# Reading a Mixed Surface: A Nanobody Against TNF Alpha Induced Protein 2

The chemical problem today is a surface that asks for several things at once. Our target is TNF alpha induced protein 2, from a boreoeutherian mammal, and the stretch we use may be only one domain of it. The site is mostly helical. Tryptophans and small hydrophobic residues want greasy partners, but acids, lysines and histidines sit among them, so a side chain that suits one spot may be wrong a few ångströms away.

Target sequence: MHAHVSRSCLAPAPRTPGFKASRAGRELPPPPTVRAHSASPPPPQELMEAVHLHLVKEYIVRLSKRSLVLKTSEQQQQLAGHIQASADLIQRFCTQNGSPAAWLHHALPKLAEIIRLQDPSAIKIEVATYATWYPDFSKGHLSAILAIKGNLSSSEVKSIRSILDVSTGTHEPFKSLFSLIKVG

Starting nanobody: QVQLQESGGGLVQAGGSLRLSCAASGHTSSLIKMGWFRQAPGKEREFVGAIFLPIGLTSYADSVKDRFTISRDNAKNTVYLEMNNLKPEDTAVYYCAAEDGRNPWSLPTKDDYYWGQGTQVTVSS

The predicted pose of the binder on its target:
Amino acid sequence: MHAHVSRSCLAPAPRTPGFKASRAGRELPPPPTVRAHSASPPPPQELMEAVHLHLVKEYIVRLSKRSLVLKTSEQQQQLAGHIQASADLIQRFCTQNGSPAAWLHHALPKLAEIIRLQDPSAIKIEVATYATWYPDFSKGHLSAILAIKGNLSSSEVKSIRSILDVSTGTHEPFKSLFSLIKVG
Amino acid sequence: QVQLQESGGGLVQAGGSLRLSCAASGHTSSLIKMGWFRQAPGKEREFVGAIFLPIGLTSYADSVKDRFTISRDNAKNTVYLEMNNLKPEDTAVYYCAAEDGRNPWSLPTKDDYYWGQGTQVTVSS
Repeated sequence: MHAHVSRSCLAPAPRTPGFKASRAGRELPPPPTVRAHSASPPPPQELMEAVHLHLVKEYIVRLSKRSLVLKTSEQQQQLAGHIQASADLIQRFCTQNGSPAAWLHHALPKLAEIIRLQDPSAIKIEVATYATWYPDFSKGHLSAILAIKGNLSSSEVKSIRSILDVSTGTHEPFKSLFSLIKVG
Repeated sequence: QVQLQESGGGLVQAGGSLRLSCAASGHTSSLIKMGWFRQAPGKEREFVGAIFLPIGLTSYADSVKDRFTISRDNAKNTVYLEMNNLKPEDTAVYYCAAEDGRNPWSLPTKDDYYWGQGTQVTVSS
């Protein structure tokens, strides 16, 4: 699990207009030498939301495509810990730089929890919860995550996948996450 | 703005049964999961069981799986923990917890996770 992903995903070049996007005591006066007469950049919040989405999306893509199979609970718990740590880093970076995207907050932590859990009934509950939060989360996406858990039987995987047939989430998504993610 | 109130705790002899209730009030329509945790003196709080409210799917800790049952009464916004064949090691303060299912796009804070104040269960030998 050599992932330089979190470091390489975090480093957008600094931009001068970001000084004025902050609110709540992080606002700084612009430098007196700012002399850009260029086209207005997008607001820092919109830029940071796009960065936030990209980081979360690319992390999920890489997690889903590693062909990683972990056969023990301990290995799965270690991976879940790494995913959670990466989620914390992404959240802190994006929030500190003005991302308004609270909707991305649970995307990686809940996947980490699904990977950590061993009891199929507990996994079903968290999958159902996740599908409520991200209605574009599909059986294909779920299968890619469950493939990591090498100690699940074929019947357990089928049973967990069937939860997505009965999900009755009550709110509609405003924004796509998993629709942007292609899996096999 | 959800409040959880546990009730039904008490003293019971080993092998006995007890039913705990957790009544939710306030903006309860957004709750998607309720569960039970317990904490014995000198120990960390541990998971007991949970229910996914929209479809009644339940899960339990291994230590209680064949003895405890979670059920609900949607009309009363109440979840129950039915504890059978109680053992002295089940002695603990039992806490109800609830998870808000509102779209995370609007819920960045800890206010979306609620805890009750706990009810004591004591199992004597």

Binder numbers simply count along the chain shown. Structures and outcomes alike are computed, not measured: they are what a structure prediction model expects, and real binding may differ.

In the starting model, the binder's CDR2 residues Phe52 and Leu57 cover the target's Ile125. Binder Lys33 pairs with target Glu126, and binder Lys65 with target Asp119. In CDR3, Pro104 sits on target Trp103 and Trp133, while Trp105 reaches target Pro173 and Phe174. This is our first working design.

## I55V + P104I

The first variant joins a CDR2 mutation, I55V, to a CDR3 mutation, P104I. In this model, the pair appears to leave the binder worse at binding the target, so the working design stays. Val55 still touches target Val166, as Ile55 did. Ile104 keeps both tryptophans and adds His106, plus a backbone hydrogen bond to Trp103. The visible loss is elsewhere: Lys65 gives up its salt bridge with Asp119. That lost charge pairing may contribute, but the two mutations can't be separated.

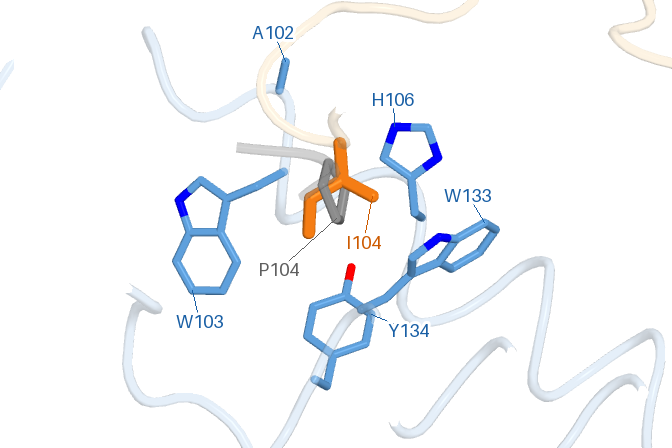
P104I in close-up, with the old side chain gray, the new one orange, and target residues including Trp103, His106 and Trp133 blue. The close-ups each come from a single predicted structure, whose polar contacts are dashed; the text goes by what most predictions agree on, which may be fewer bonds.

## L57K + W105F + L107R

This variant makes one mutation in CDR2, L57K, and two in CDR3, W105F and L107R. Should the binder carry all three, its predicted affinity for the target will fall sharply, and the working design is kept. Before the change, Leu57 packs against target Lys124 and Ile125, Trp105 covers Pro173 and Phe174, and Leu107 only grazes His106. Afterwards the model offers no placement it trusts, so there are no new contacts to read. Placing Lys57 near target Lys124 puts like charges together, a plausible part of the trouble.

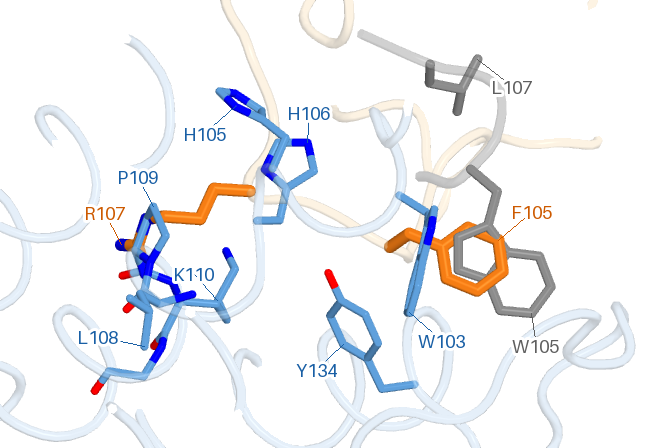
W105F and L107R laid onto the earlier design's pose, near target Trp103, His105 and His106.

## T58M

Here a single CDR2 mutation, T58M, stands alone. Here's the takeaway for T58M: predicted binding deteriorates, and the working design is unchanged. Thr58 lies at the margin, just reaching target Ser121 and Ile125. Met58 is larger and greasier, yet it only grazes Ile125. The binder also shifts as a whole. These contacts are too slight to explain the result.

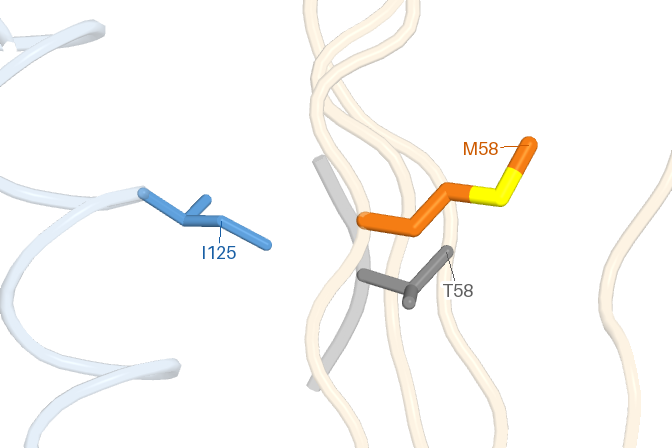
T58M in close-up, beside target Ile125.

## L57Y + P104L

The next variant pairs L57Y in CDR2 with P104L in CDR3. In silico, the pair should lower affinity for the target by a wide margin, so we stay with the working design. Leu57 had covered target Lys124 and Ile125, and Pro104 had rested on Trp103 and Trp133. The model can't place the new complex with confidence. Tyrosine is bulkier than leucine and carries a polar hydroxyl, which may suit this spot poorly, but P104L could equally be involved.

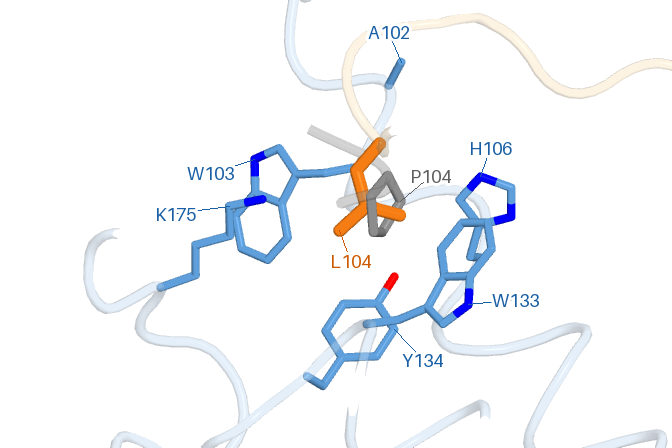
P104L in close-up, among target Trp103, His106 and Trp133.

## F52E + L57V + S59N

All three mutations now fall in CDR2: F52E, L57V and S59N. In this model, the trio appears to leave the binder much worse at binding the target, and it is not carried forward. Phe52 had packed on target Ile125, Ala128 and Thr129, with Leu57 beside it on Lys124 and Ile125. The Ser59 side chain had hydrogen-bonded to Asp119 and to the backbone of Ala122. No reliable placement survives. A charged glutamate is a poor substitute for an aromatic ring over Ile125, though the other two changes may also matter.

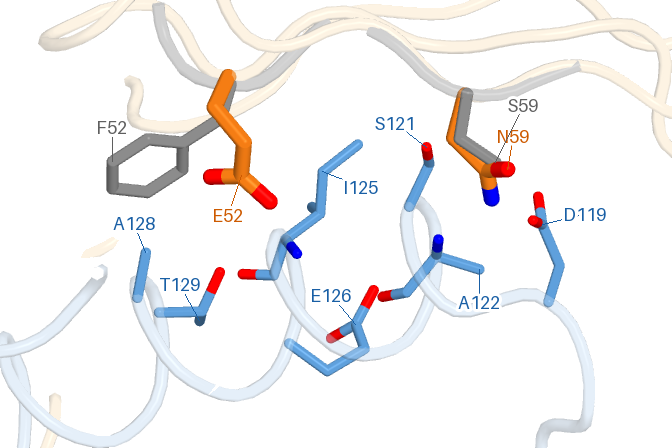
F52E and S59N laid onto the earlier design's pose, near target Asp119, Ile125 and Thr129.

## P54K + G101I + K110E

This variant takes P54K in CDR2 with G101I and K110E in CDR3; that last residue is the binder's own Lys110, not the target's. Should the binder carry all three, its predicted affinity for the target will rise, and this becomes the working design. Pro54 had no lasting contact, whereas Lys54 lies against target Thr168. Gly101 merely brushed Thr132 and Trp133; Ile101 packs on Thr132. Residue 110 touches nothing steadily before or after. Added side-chain bulk at 54 and 101 may help, but the credit is shared.

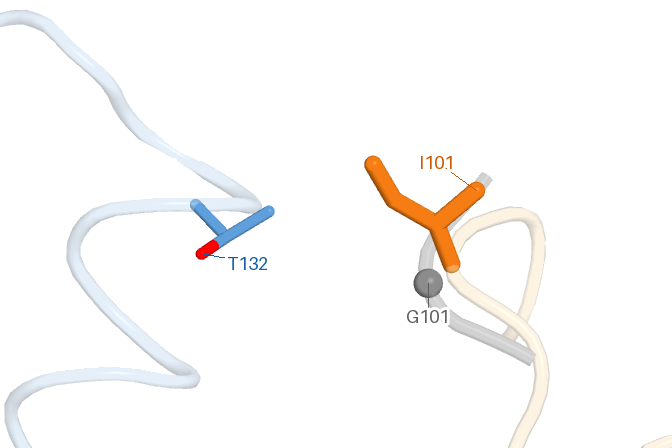
G101I in close-up beside target Thr132, with the old binder laid onto the new pose.

## I55L + N103L

Now I55L in CDR2 meets N103L in CDR3. Here's the takeaway for I55L + N103L: predicted binding improves, and the pair joins the working design. Leu55 holds the same partner as Ile55, target Val166. Asn103 had skimmed Trp133, and Leu103 skims His106 instead. With the binder shifting but its listed contacts scarcely changing, the interface doesn't tell us why this variant does better.

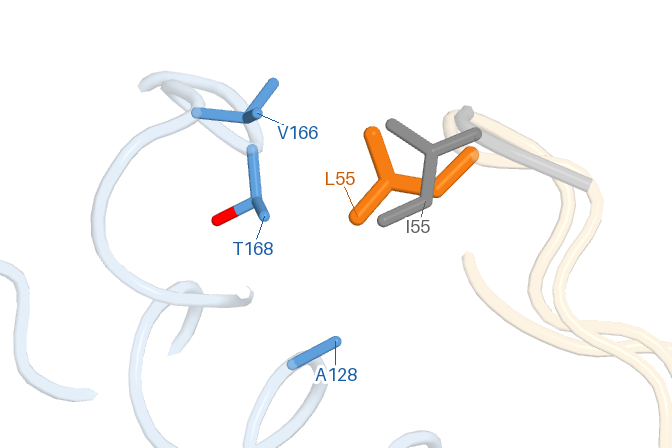
I55L in close-up, near target Ala128, Val166 and Thr168.

## F52L + I101K

This one combines F52L in CDR2 with I101K in CDR3. In silico, the combination should lower affinity for the target, so the working design stands. Phe52 had spread across target Ile125, Ala128, Thr129 and Thr168; Leu52 keeps only the first two. Ile101 had packed on Thr132 and His171, but Lys101 makes only passing contacts. Trp105 does gain Phe174. The smaller, non-aromatic side chain at 52 probably covers less surface, though I101K may share the blame.

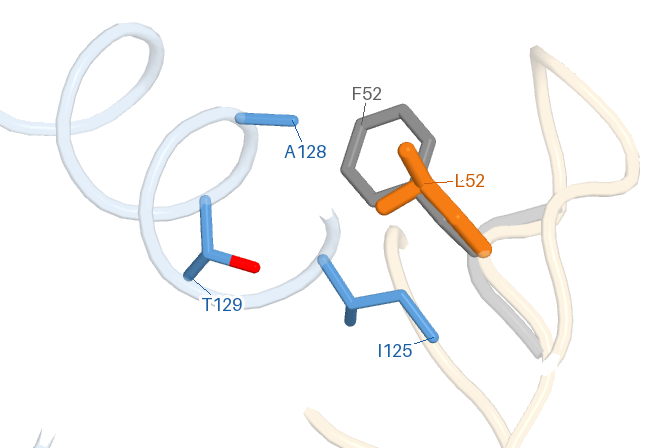
F52L in close-up, with the old binder laid onto the new pose near target Ile125, Ala128 and Thr129.

## F52L + W105N

F52L returns, this time with W105N in CDR3. In this model, the pair appears to leave the binder far worse at binding the target, and it is set aside. Leu52 retains Ile125 alone. Trp105 had packed on target Trp103 and His171, while Asn105 just brushes Ala102. A new salt bridge between binder Glu99 and target Lys110 doesn't rescue the prediction. Asparagine is small and polar, so it likely can't replace the broad tryptophan ring.

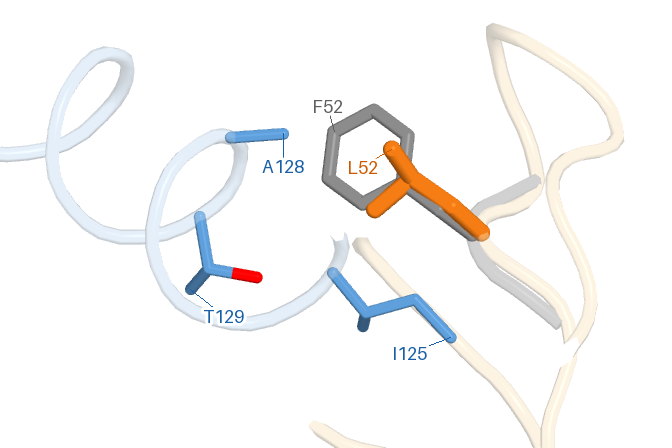
F52L in close-up, with the old binder laid onto the new pose near target Ile125, Ala128 and Thr129.

## A50K + L57N + D112Y

This variant changes two CDR2 positions, A50K and L57N, and one in CDR3, D112Y. Should the binder carry them together, its predicted affinity for the target will fall heavily; the working design remains. Leu57 had packed on target Lys124, Ile125 and Ile163. Ala50 lay close to Ile125, and Asp112 close to His106, both with only light contact. The model finds no dependable arrangement afterwards. Polar asparagine is a weak match for the two isoleucines, but no single mutation is isolated.

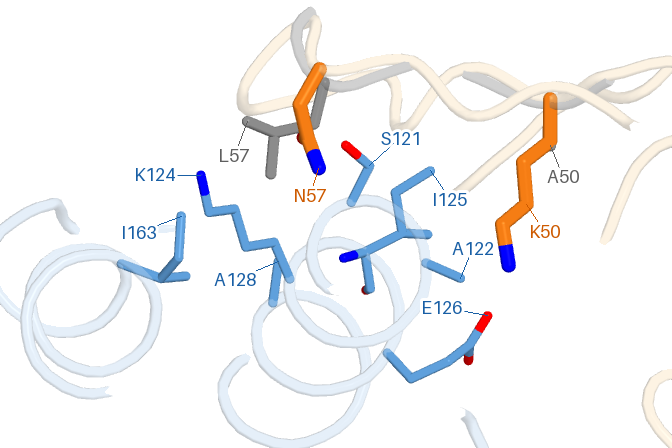
A50K and L57N laid onto the earlier design's pose, near target Lys124, Ile125 and Ile163.

## P104R

A lone CDR3 mutation comes next: P104R. Here's the takeaway for P104R: predicted binding improves, and Arg104 enters the working design. Pro104 had touched target His106 and Trp133; Arg104 keeps only Trp133. The gains are next door, where the backbone of Ser106 hydrogen-bonds to His106 and Leu107 packs on Gln91 and Ala102. Binder Lys33 also moves away from target Lys110, which should ease a like-charge clash.

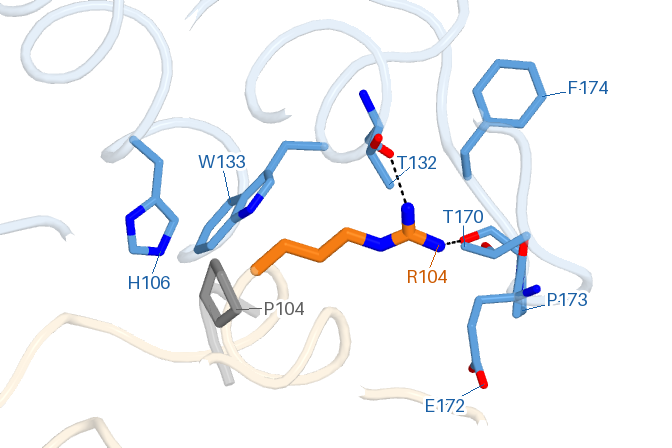
P104R in close-up, with the old binder laid onto the new pose near target His106, Trp133 and Glu172.

## K33V + I101S + R104F

This variant replaces Lys33 in CDR1 and two CDR3 residues: K33V, I101S and R104F. In silico, the set should lower affinity for the target dramatically, so it goes no further. The Lys33 side chain had formed a salt bridge with target Glu126 and hydrogen bonds to Thr129 and the backbone of Cys9. Ile101 had packed on Thr132, Trp133 and Thr170, and Arg104 on Trp133. The model can't settle on a new pose. Valine has no charge to offer Glu126, a likely but unisolated cost.

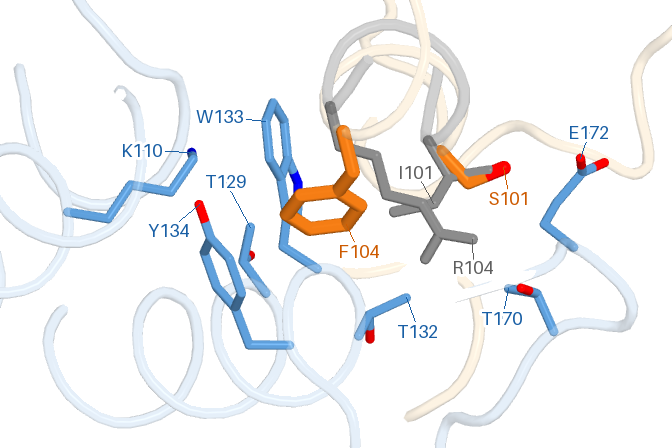
I101S and R104F laid onto the earlier design's pose, near target Thr132, Trp133 and Thr170.

## I32Q + L57I + R102H

One mutation now falls in each CDR: I32Q, L57I and R102H. In this model, the trio appears to leave the binder worse at binding the target, and the working design holds. Gln32 grazes only Thr132, where Ile32 had also neared Thr129 and Trp133. Ile57 keeps target Lys124 and Ile125 but loses Ile163. Residue 102 lingers by Glu172 either way. Lys33 drifts back towards target Lys110, and that like-charge approach may hurt.

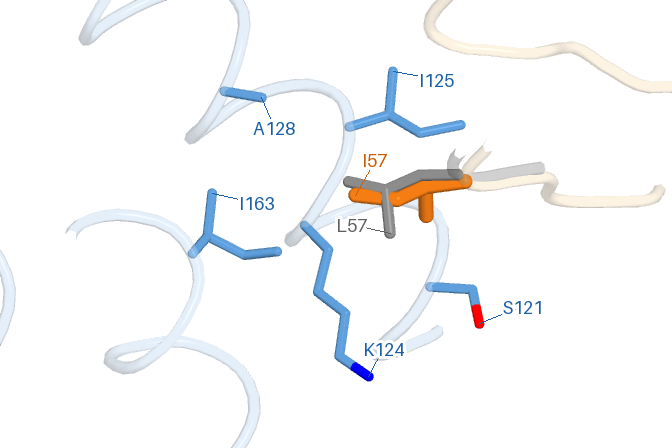
L57I in close-up, near target Lys124, Ile125 and Ile163.

## L57K + P108S

L57K reappears, now with P108S in CDR3. Should the binder carry both, its predicted affinity for the target will drop steeply, leaving the working design in place. Lys57 only skims Ile125 and Ile163, which Leu57 had packed against along with Lys124. Pro108 had covered His105 and His106; Ser108 has no lasting contact. Leu107 also loses Gln91 and His105, outweighing a new Glu99 salt bridge with target Lys110. Charge on a greasy spot is the likeliest problem at 57, but P108S is tangled up with it.

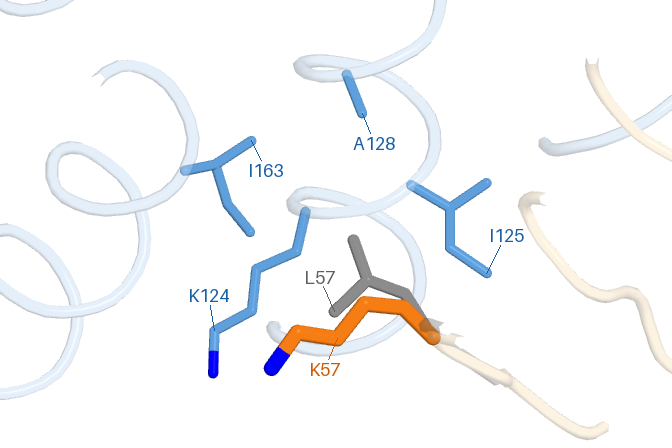
L57K in close-up, near target Lys124, Ile125 and Ile163.

## F52L + I101K + W105Y

Three mutations again: F52L in CDR2, with I101K and W105Y in CDR3. Here's the takeaway for the trio: predicted binding deteriorates, and the working design is retained. Leu52 loses Thr129 and Thr168. Lys101 keeps Thr132 but not Trp133 or Thr170, and Tyr105 keeps Trp103 but not Pro173 or Phe174. New polar contacts appear, including Lys54 with Thr168 and Glu99 with target Lys110. They seem not to repay the lost packing from smaller side chains at 52 and 105.

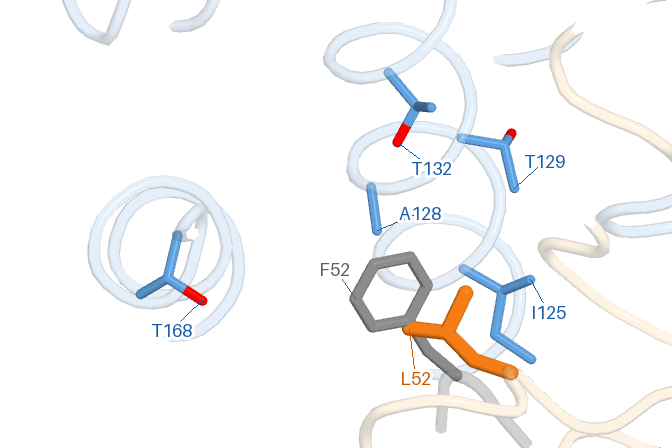
F52L in close-up, near target Ile125, Thr129 and Thr168.

## F52L + W105F

Here F52L is joined by W105F. In silico, the pair should lower affinity for the target, and it is not adopted. Leu52 again keeps Ile125 and Ala128 only. Phe105 just brushes Ala102, where Trp105 had packed on Trp103, Pro173 and Phe174. Backbone hydrogen bonds from Leu103 and Arg104 to His106 arrive, without lifting the prediction. Phenylalanine is aromatic but smaller than tryptophan, so lost reach is a reasonable inference.

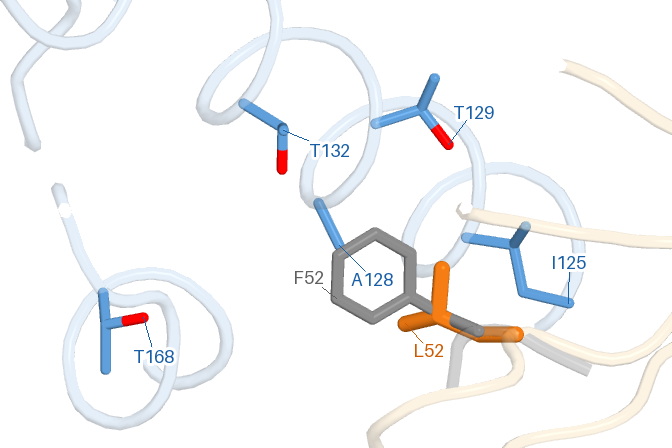
F52L in close-up, near target Ile125, Thr129 and Thr168.

## R104I

Finally, R104I tests position 104 alone. In this model, the mutation appears to leave the binder no better or worse at binding the target, so Arg104 stays. Ile104 packs on Trp103, His106, Trp133 and Tyr134, and adds a backbone hydrogen bond to Trp103. In exchange, Leu103 loses Trp133, Leu107 loses Gln91, and Lys33 nears target Lys110. Gains and losses may simply cancel.

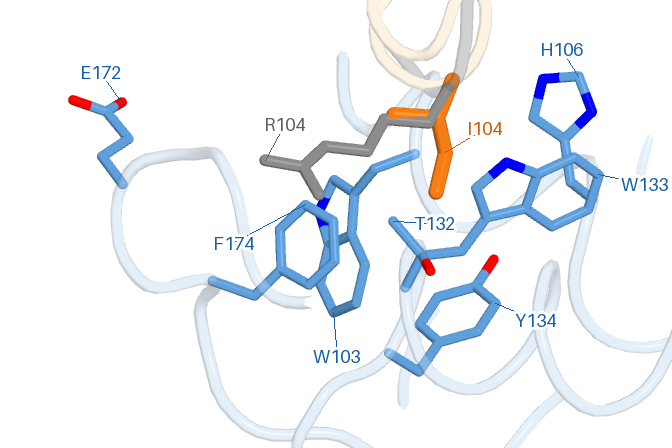
R104I in close-up, near target Trp103, His106 and Trp133.

## The design we end with

The best design is the P104R variant, which also carries P54K, G101I, K110E, I55L and N103L. It is predicted to bind far better than the starting nanobody.

Final design: QVQLQESGGGLVQAGGSLRLSCAASGHTSSLIKMGWFRQAPGKEREFVGAIFLKLGLTSYADSVKDRFTISRDNAKNTVYLEMNNLKPEDTAVYYCAAEDIRLRWSLPTEDDYYWGQGTQVTVSS

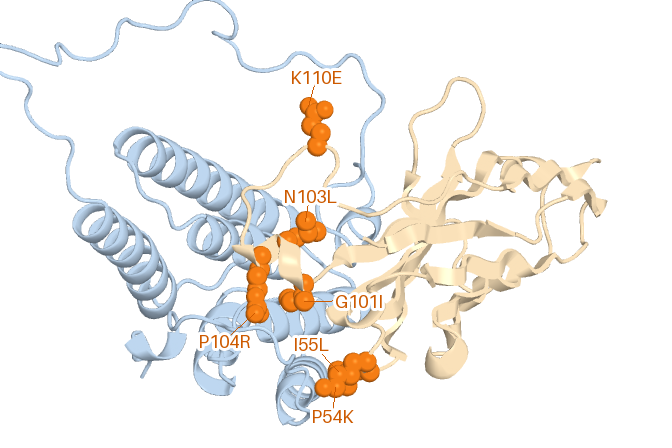
The whole final complex, with the target pale blue, the binder pale orange, and the side chains that differ from the start as orange spheres.

## What this target wants from a binder

The predictions favor a large aromatic at binder position 52, over target Ile125, Ala128 and Thr129. Leucine there loses ground in every combination tried. They favor leucine at 57, beside Ile125 and Ile163: lysine, asparagine, tyrosine, valine and isoleucine all appear only in losing variants. Tryptophan at 105 looks similarly valuable against Trp103, Pro173 and Phe174. None of these three positions is tested alone, so each lesson is strong in pattern but not proven in isolation.

Position 101 favors a greasy side chain near Thr132 and Trp133, since lysine and serine there accompany losses. Position 104 is more forgiving: arginine and isoleucine are predicted to do equally well in the final setting, so a positive charge isn't essential. Lys54 and Leu55 belong to improved designs, near Thr168 and Val166, but their separate value is unknown.

Charge seems best kept for where it has a partner: Lys33 with Glu126, and Lys65 with Asp119. What to avoid is charged or small polar side chains over the greasy patches, a lysine at 57 close to target Lys124, and the swap at 58 from threonine to methionine, which is predicted to hurt on its own.